# A minibinder against an MqsR family toxin

The target was the type II toxin-antitoxin system MqsR family toxin from Megamonas hypermegale.

Target sequence: MSSIDDIEEFLCKVRVLIANNKFRFLKKRKKNMISLALLGLTPEDIPEIIAELRYENYSSGPEDDRDREDKNCIWVFGYQYEEYEIYIKLKITTEELLNISFHIAEYPMKYPHKN

Starting binder: RRRKRPEDMSDAEYDEYKIARDESDRRAIAAAGQGKLYFNVGGRVVIVPVDFGLIRRHPELAAAVMRALADDPDEEDLQEFLRLYRAAQ

This is the structural model for those sequences.
Amino acid sequence: MSSIDDIEEFLCKVRVLIANNKFRFLKKRKKNMISLALLGLTPEDIPEIIAELRYENYSSGPEDDRDREDKNCIWVFGYQYEEYEIYIKLKITTEELLNISFHIAEYPMKYPHKN
Amino acid sequence: RRRKRPEDMSDAEYDEYKIARDESDRRAIAAAGQGKLYFNVGGRVVIVPVDFGLIRRHPELAAAVMRALADDPDEEDLQEFLRLYRAAQ
Repeated sequence: MSSIDDIEEFLCKVRVLIANNKFRFLKKRKKNMISLALLGLTPEDIPEIIAELRYENYSSGPEDDRDREDKNCIWVFGYQYEEYEIYIKLKITTEELLNISFHIAEYPMKYPHKN
Repeated sequence: RRRKRPEDMSDAEYDEYKIARDESDRRAIAAAGQGKLYFNVGGRVVIVPVDFGLIRRHPELAAAVMRALADDPDEEDLQEFLRLYRAAQ
């Protein structure tokens, strides 16, 4: 579990990368695209939502990316959008912010720093 | 960029904004309408005809379909989605 300071440092980097157009979303993930359709959103809406994330939205991470054997790089956030809870998984690579998951949560999420 | 934020609108502007937003939402739901979902269960592809509007109206159903669309779902995830879908009809 990360401290509030660590989460805010990560989110600061996230916002800088978005502002510099260094953002990529995994459109090939079926759950991502189906969720966008159900939410009435398009991929162009995603950066604004991710830029709004605060430490209260933190759920878990950093964790290892087992698929890529990258260490301590996966961060998970939750975001309330209307009556839905959106599961957001982020990774900062060498040159960009990668949004791996953006879909309706499978289960209620936990928020370690939310009152 | 958007024109005004909803919180900055007059009452009349906000009413017109809501009407336009609701119409846009209805078009998006209608466009999603009837379709098919493809589930990978036990190494097989299972194709289920669905009404996306029904799924959108029921957050618990939307959550259940996300579990059934996972990379490696078990049969119970698909059966739970189907049970909830049938009950919501």

All structures and binding effects described here were inferred by computation, and none was measured.

## The second and third helices

The first design made the substitution A62->L in the binder's third helix, where alanine rested against target I104. Predicted affinity fell sharply, and the starting binder remained the reference for comparison. The variant could not be placed reliably on the target, perhaps because leucine needed more room than the site allowed.

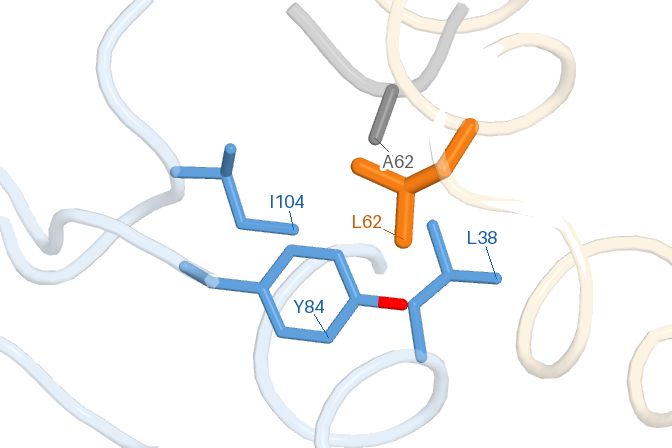
A62->L near target L38, Y84 and I104, with the old side chain gray, the new one orange and target residues blue. Here and below, any dashes link polar atoms that lie close in one sampled model; the discussion ignores those that don't recur across predictions.

Next came Y38->R with R67->N. The backbone of binder Y38, in the first strand, hydrogen-bonded to target K30, while R67 in the third helix lay against target E106 and Y107 and bonded to the E106 backbone. Computed binding went far down, leaving no dependable model of the complex. Asparagine probably lacked arginine's reach, though either substitution could have been responsible.

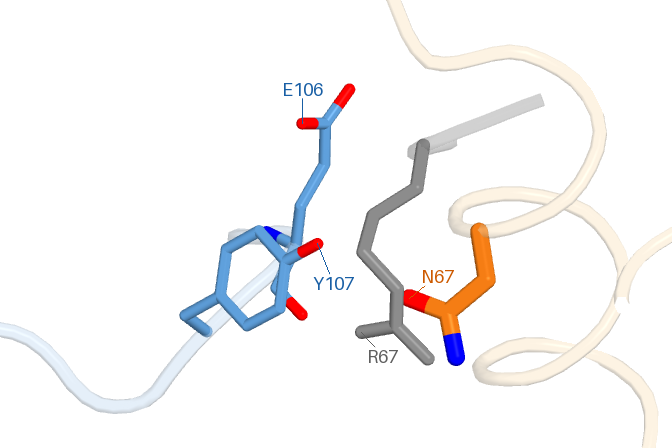
R67->N beside target E106 and Y107.

R56->H changed a second-helix arginine that leaned on target L38, hydrogen-bonded to that residue's backbone, and bonded through its own backbone to target Y84. The substitution was predicted to weaken binding. The new contacts were uncertain, but the shorter histidine plausibly could not both cover target L38 and reach its backbone.

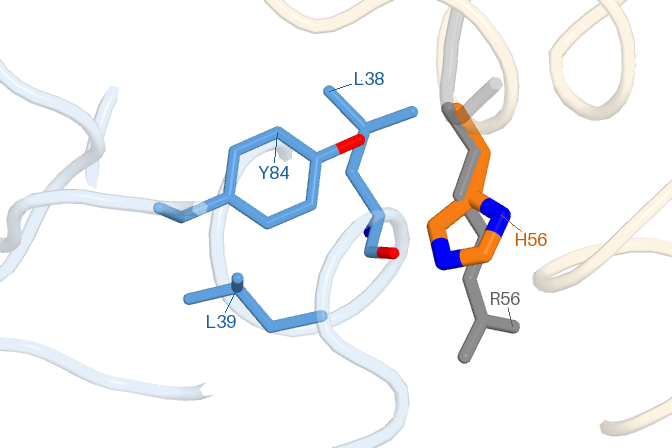
R56->H with target L38, L39 and Y84.

R67->I was then paired with L69->E, replacing the arginine at target E106 and Y107 and a third-helix leucine against target K31. Predicted affinity decreased greatly, and no clear binding mode emerged. Isoleucine has no side-chain hydrogen-bond donor, and any attraction between glutamate and target K31 apparently fell short. The two effects could not be separated.

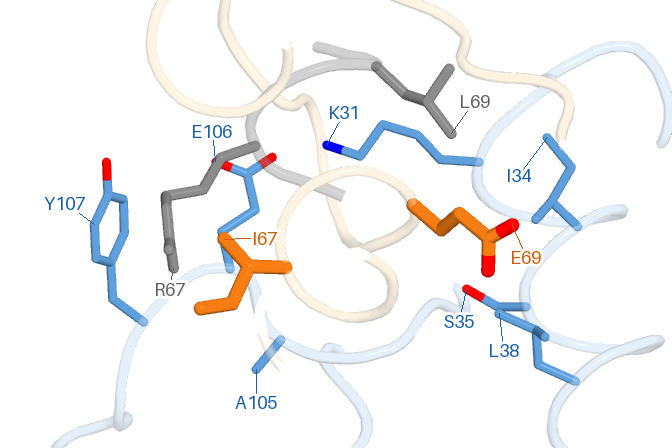
R67->I and L69->E overlaid on the reference pose near target K31, E106 and Y107.

Another design combined R56->W, at the contact with target L38 and Y84, and M66->H, where the third-helix methionine nestled among target K31, I104 and E106. Computed binding went down steeply, and the binder's position became uncertain. Rigid rings may have fitted poorly in place of flexible chains at either site.

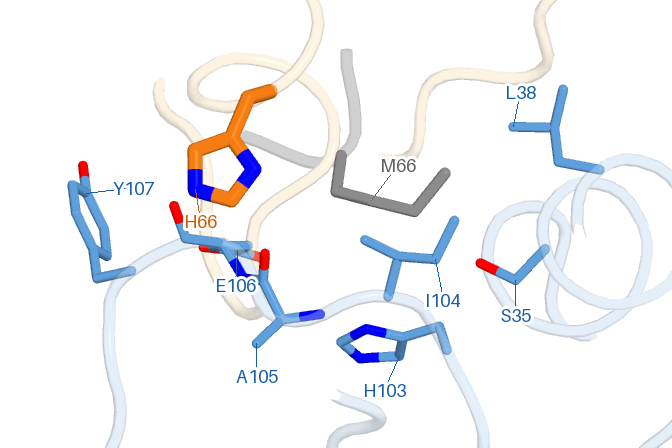
M66->H overlaid on the reference pose near target S35, L38, I104 and E106.

R56->L with R67->Q replaced both arginines that bonded to the target backbone, at L38 and E106 respectively. Together they were predicted to weaken binding severely. There was no trustworthy complex to inspect, but lost reach or lost positive charge at either position was a reasonable explanation.

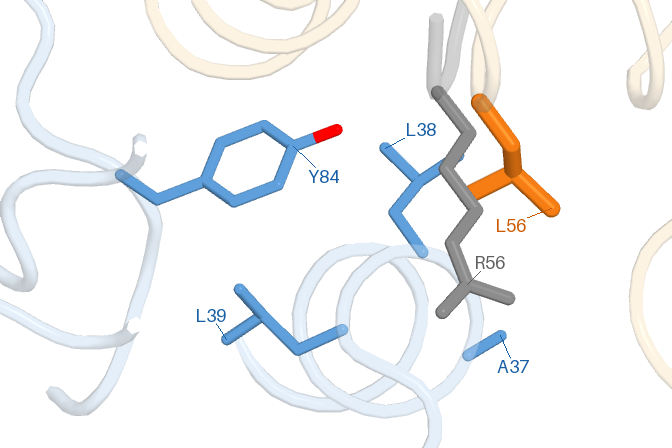
R56->L overlaid on the reference pose beside target A37, L38, L39 and Y84.

R56->H returned alongside A63->E, altering the contact with target L38 and Y84 and a third-helix alanine that grazed target I104, A105 and E106. Predicted affinity fell a long way, with no settled docking. Since histidine alone had cost less, glutamate probably added a penalty, through its bulk or repulsion from target E106.

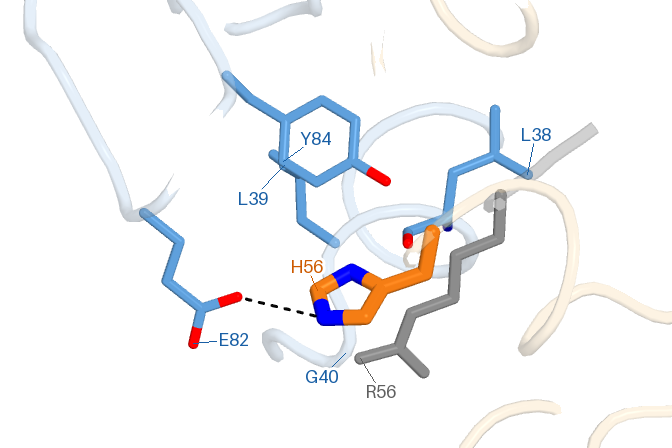
R56->H near target L38, L39, E82 and Y84.

M66->E, on its own, put an acid in place of the methionine lying against target K31, I104 and E106. A large decrease in predicted affinity followed. Although the new geometry was unresolved, burying a carboxylate beside target I104 would be expected to cost more than a nearby lysine could repay.

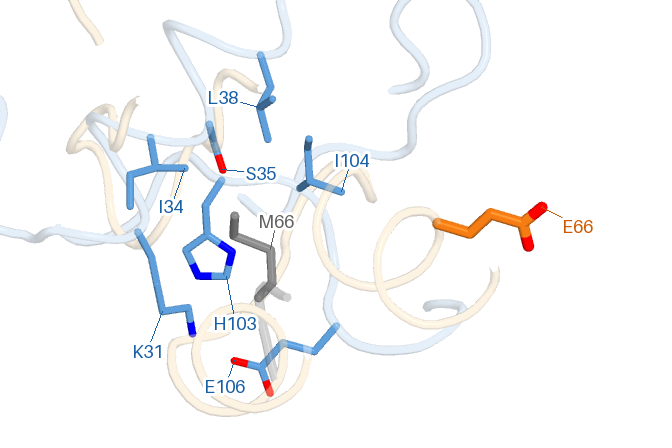
M66->E overlaid on the reference pose among target K31, I34, I104 and E106.

## The N-terminal loop and fourth helix

S10->T in the binder's N-terminal loop and L82->E in its fourth helix changed residues with no persistent target contact. Predicted affinity rose, and this design became the reference, carrying both substitutions forward. Neither new residue engaged the target consistently, so the contacts did not explain the gain.

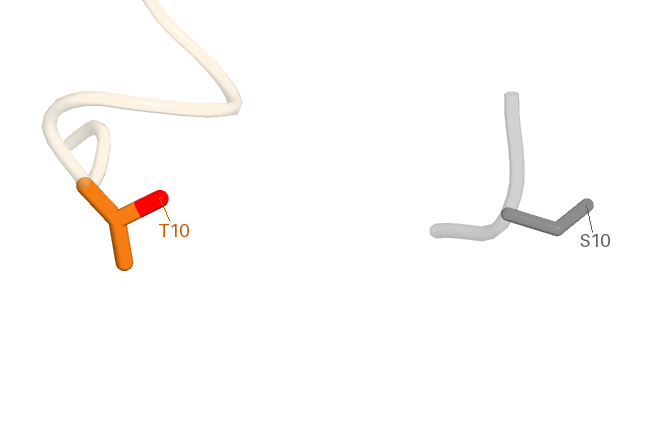
S10->T, with the earlier binder overlaid on the new pose and no target residue close enough to draw.

## Around target L38, I104 and E106

On that background, R56->H was combined with A62->Y, at the contacts with target L38 and Y84 and with target I104, respectively. Computed binding went down heavily, and the complex could not be modelled with confidence. Histidine had already been unfavorable alone, and tyrosine may have added the crowding suspected for leucine at binder position 62.

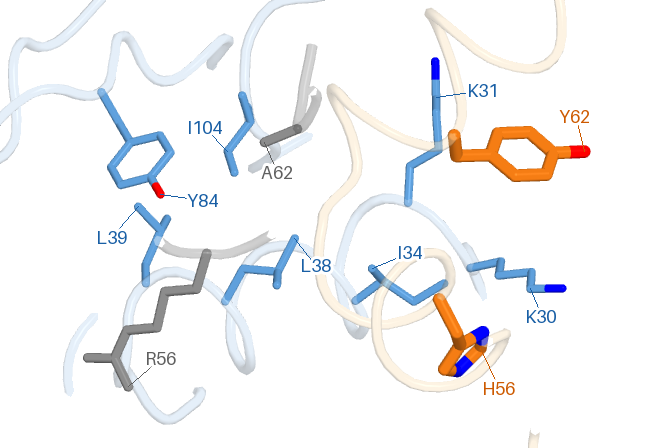
R56->H and A62->Y overlaid on the reference pose near target L38, Y84 and I104.

R67->K kept the positive charge of the residue that lay along target E106 and Y107 and bonded to the E106 backbone. Predicted affinity decreased, and the binding mode was uncertain. Charge alone therefore seemed insufficient. Arginine's flat guanidinium group probably offered a combination of packing and hydrogen bonding that lysine could not match.

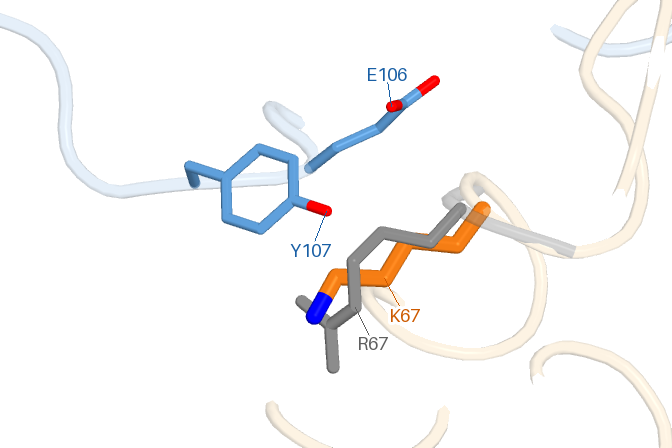
R67->K next to target E106 and Y107.

A70->D altered the loop just beyond the third helix, where alanine only brushed target K31 and E106. It was predicted to strengthen binding and was kept in the new reference. The aspartate formed a salt bridge with target K31, which apparently outweighed its proximity to the like charge of target E106.

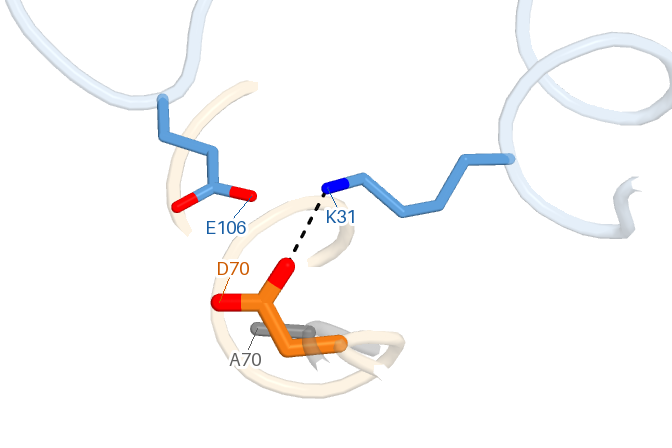
A70->D with target K31 and E106.

I29->G and R67->I replaced a first-helix isoleucine against target A37 and L38, along with the arginine at target E106 and Y107. Predicted affinity fell steeply, and no reliable arrangement was found. Glycine removes side-chain packing and tends to loosen helices, while isoleucine cannot supply arginine's hydrogen bond, so either or both could have contributed.

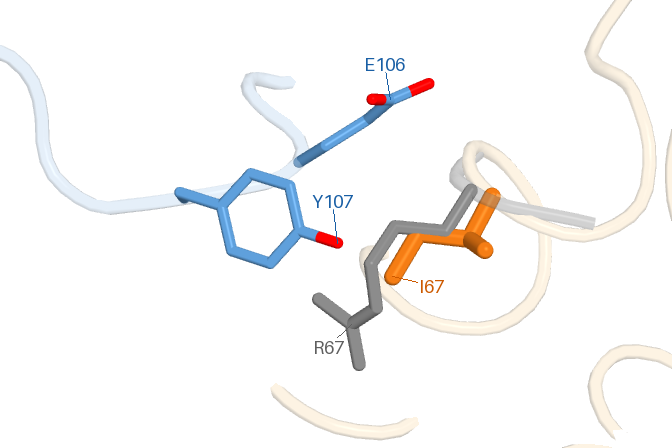
R67->I beside target E106 and Y107.

A63->I enlarged the alanine that skimmed target I104, A105 and E106. Computed binding went down. Isoleucine did settle against target E106, but binder A62 moved from target I104 to Y84, and binder R26 lost its contact with target M33. The added bulk seemed to disturb the neighboring fit, as glutamate might also have done here.

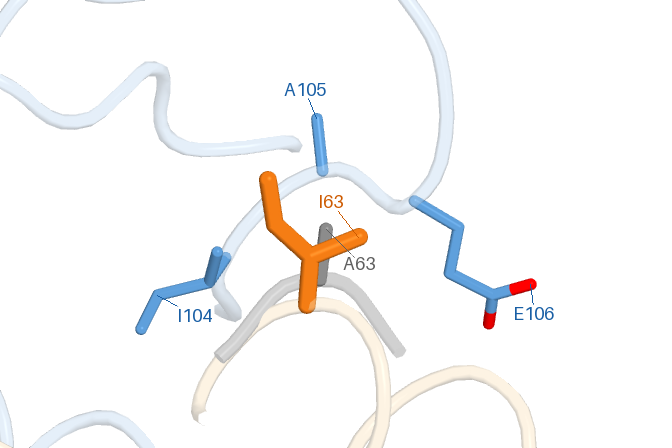
A63->I near target I104, A105 and E106.

## The turn between the second and third helices

G53->E in the second helix came with H58->N in the following loop, and neither original residue had a lasting contact with the target. Predicted affinity increased greatly, and both substitutions entered the reference.

Binder E53 still made no regular contact, and N58 only lightly touched target Y84, but the binder shifted on the target. The backbones of binder P6, M9 and T10 gained hydrogen bonds to target R66. Meanwhile, binder R26 and L69 lost their packing against target M33 and K31, respectively, and binder Y38 lost its bond to target K30. Replacing glycine may have steadied the helix, or asparagine may have reshaped the turn. The benefit appeared indirect and could not be assigned to either substitution.

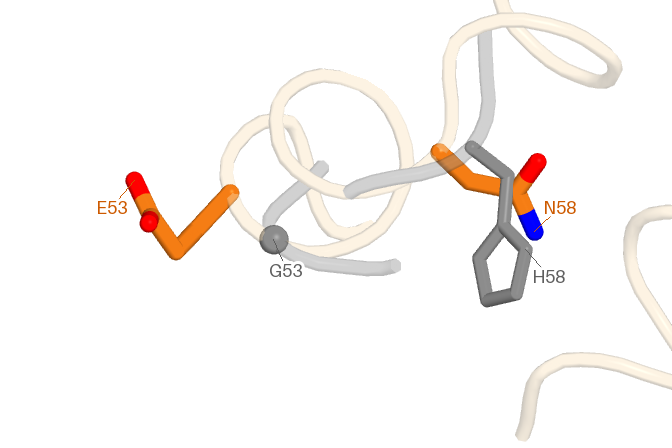
H58->N and G53->E, with no target residue near enough to draw.

N58->V and P59->S then replaced the asparagine at the edge of target Y84 and the proline that opened the third helix against target E83 and Y84. The pair was predicted to weaken binding greatly, leaving the binder without a well-defined placement. Serine lacks proline's rigid, nonpolar ring, and branched valine may have suited the turn poorly, but neither was tested alone.

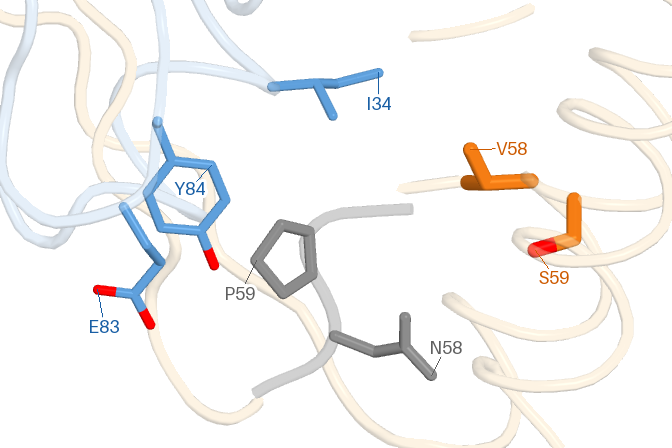
P59->S and N58->V overlaid on the reference pose near target I34, E83 and Y84.

## The interface as a whole

The best design carried S10->T, G53->E, H58->N, A70->D and L82->E. Its predicted affinity was far above that of the starting binder, and its interface was modelled with confidence.

Final binder: RRRKRPEDMTDAEYDEYKIARDESDRRAIAAAGQGKLYFNVGGRVVIVPVDFELIRRNPELAAAVMRALDDDPDEEDLQEFERLYRAAQ

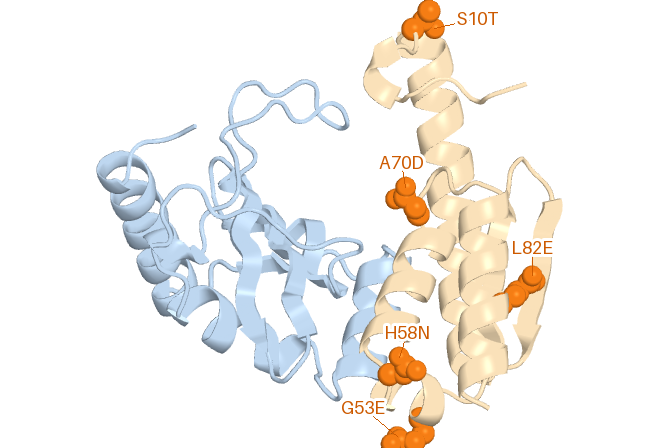
The final complex, with the target pale blue, the binder pale orange and side chains that differ from the start as orange spheres.

In this model, the binder's N-terminal loop held target R66 through backbone hydrogen bonds. The first helix supplied salt bridges from binder D11 to target R66, R21 to target D67, D22 to target K28, and D25 to target R29 and K30. Binder I29, A32 and L69 lay along the target's K28 to I34 stretch, and binder I55 met target L38. None of these first-helix or packing contacts was tested in isolation.

The predictions favored arginine at binder positions 56 and 67, long enough to lie against the target and bond to its backbone at L38 and E106. They also favored flexible, nonpolar methionine at 66, small alanines at 62 and 63, and aspartate at 70 facing target K31. Around the turn, they preferred binder E53, N58 and P59, although that evidence came from paired substitutions. They argued against adding bulk at binder positions 62 or 63, placing an acid at 66, or exchanging either arginine, even for lysine at 67.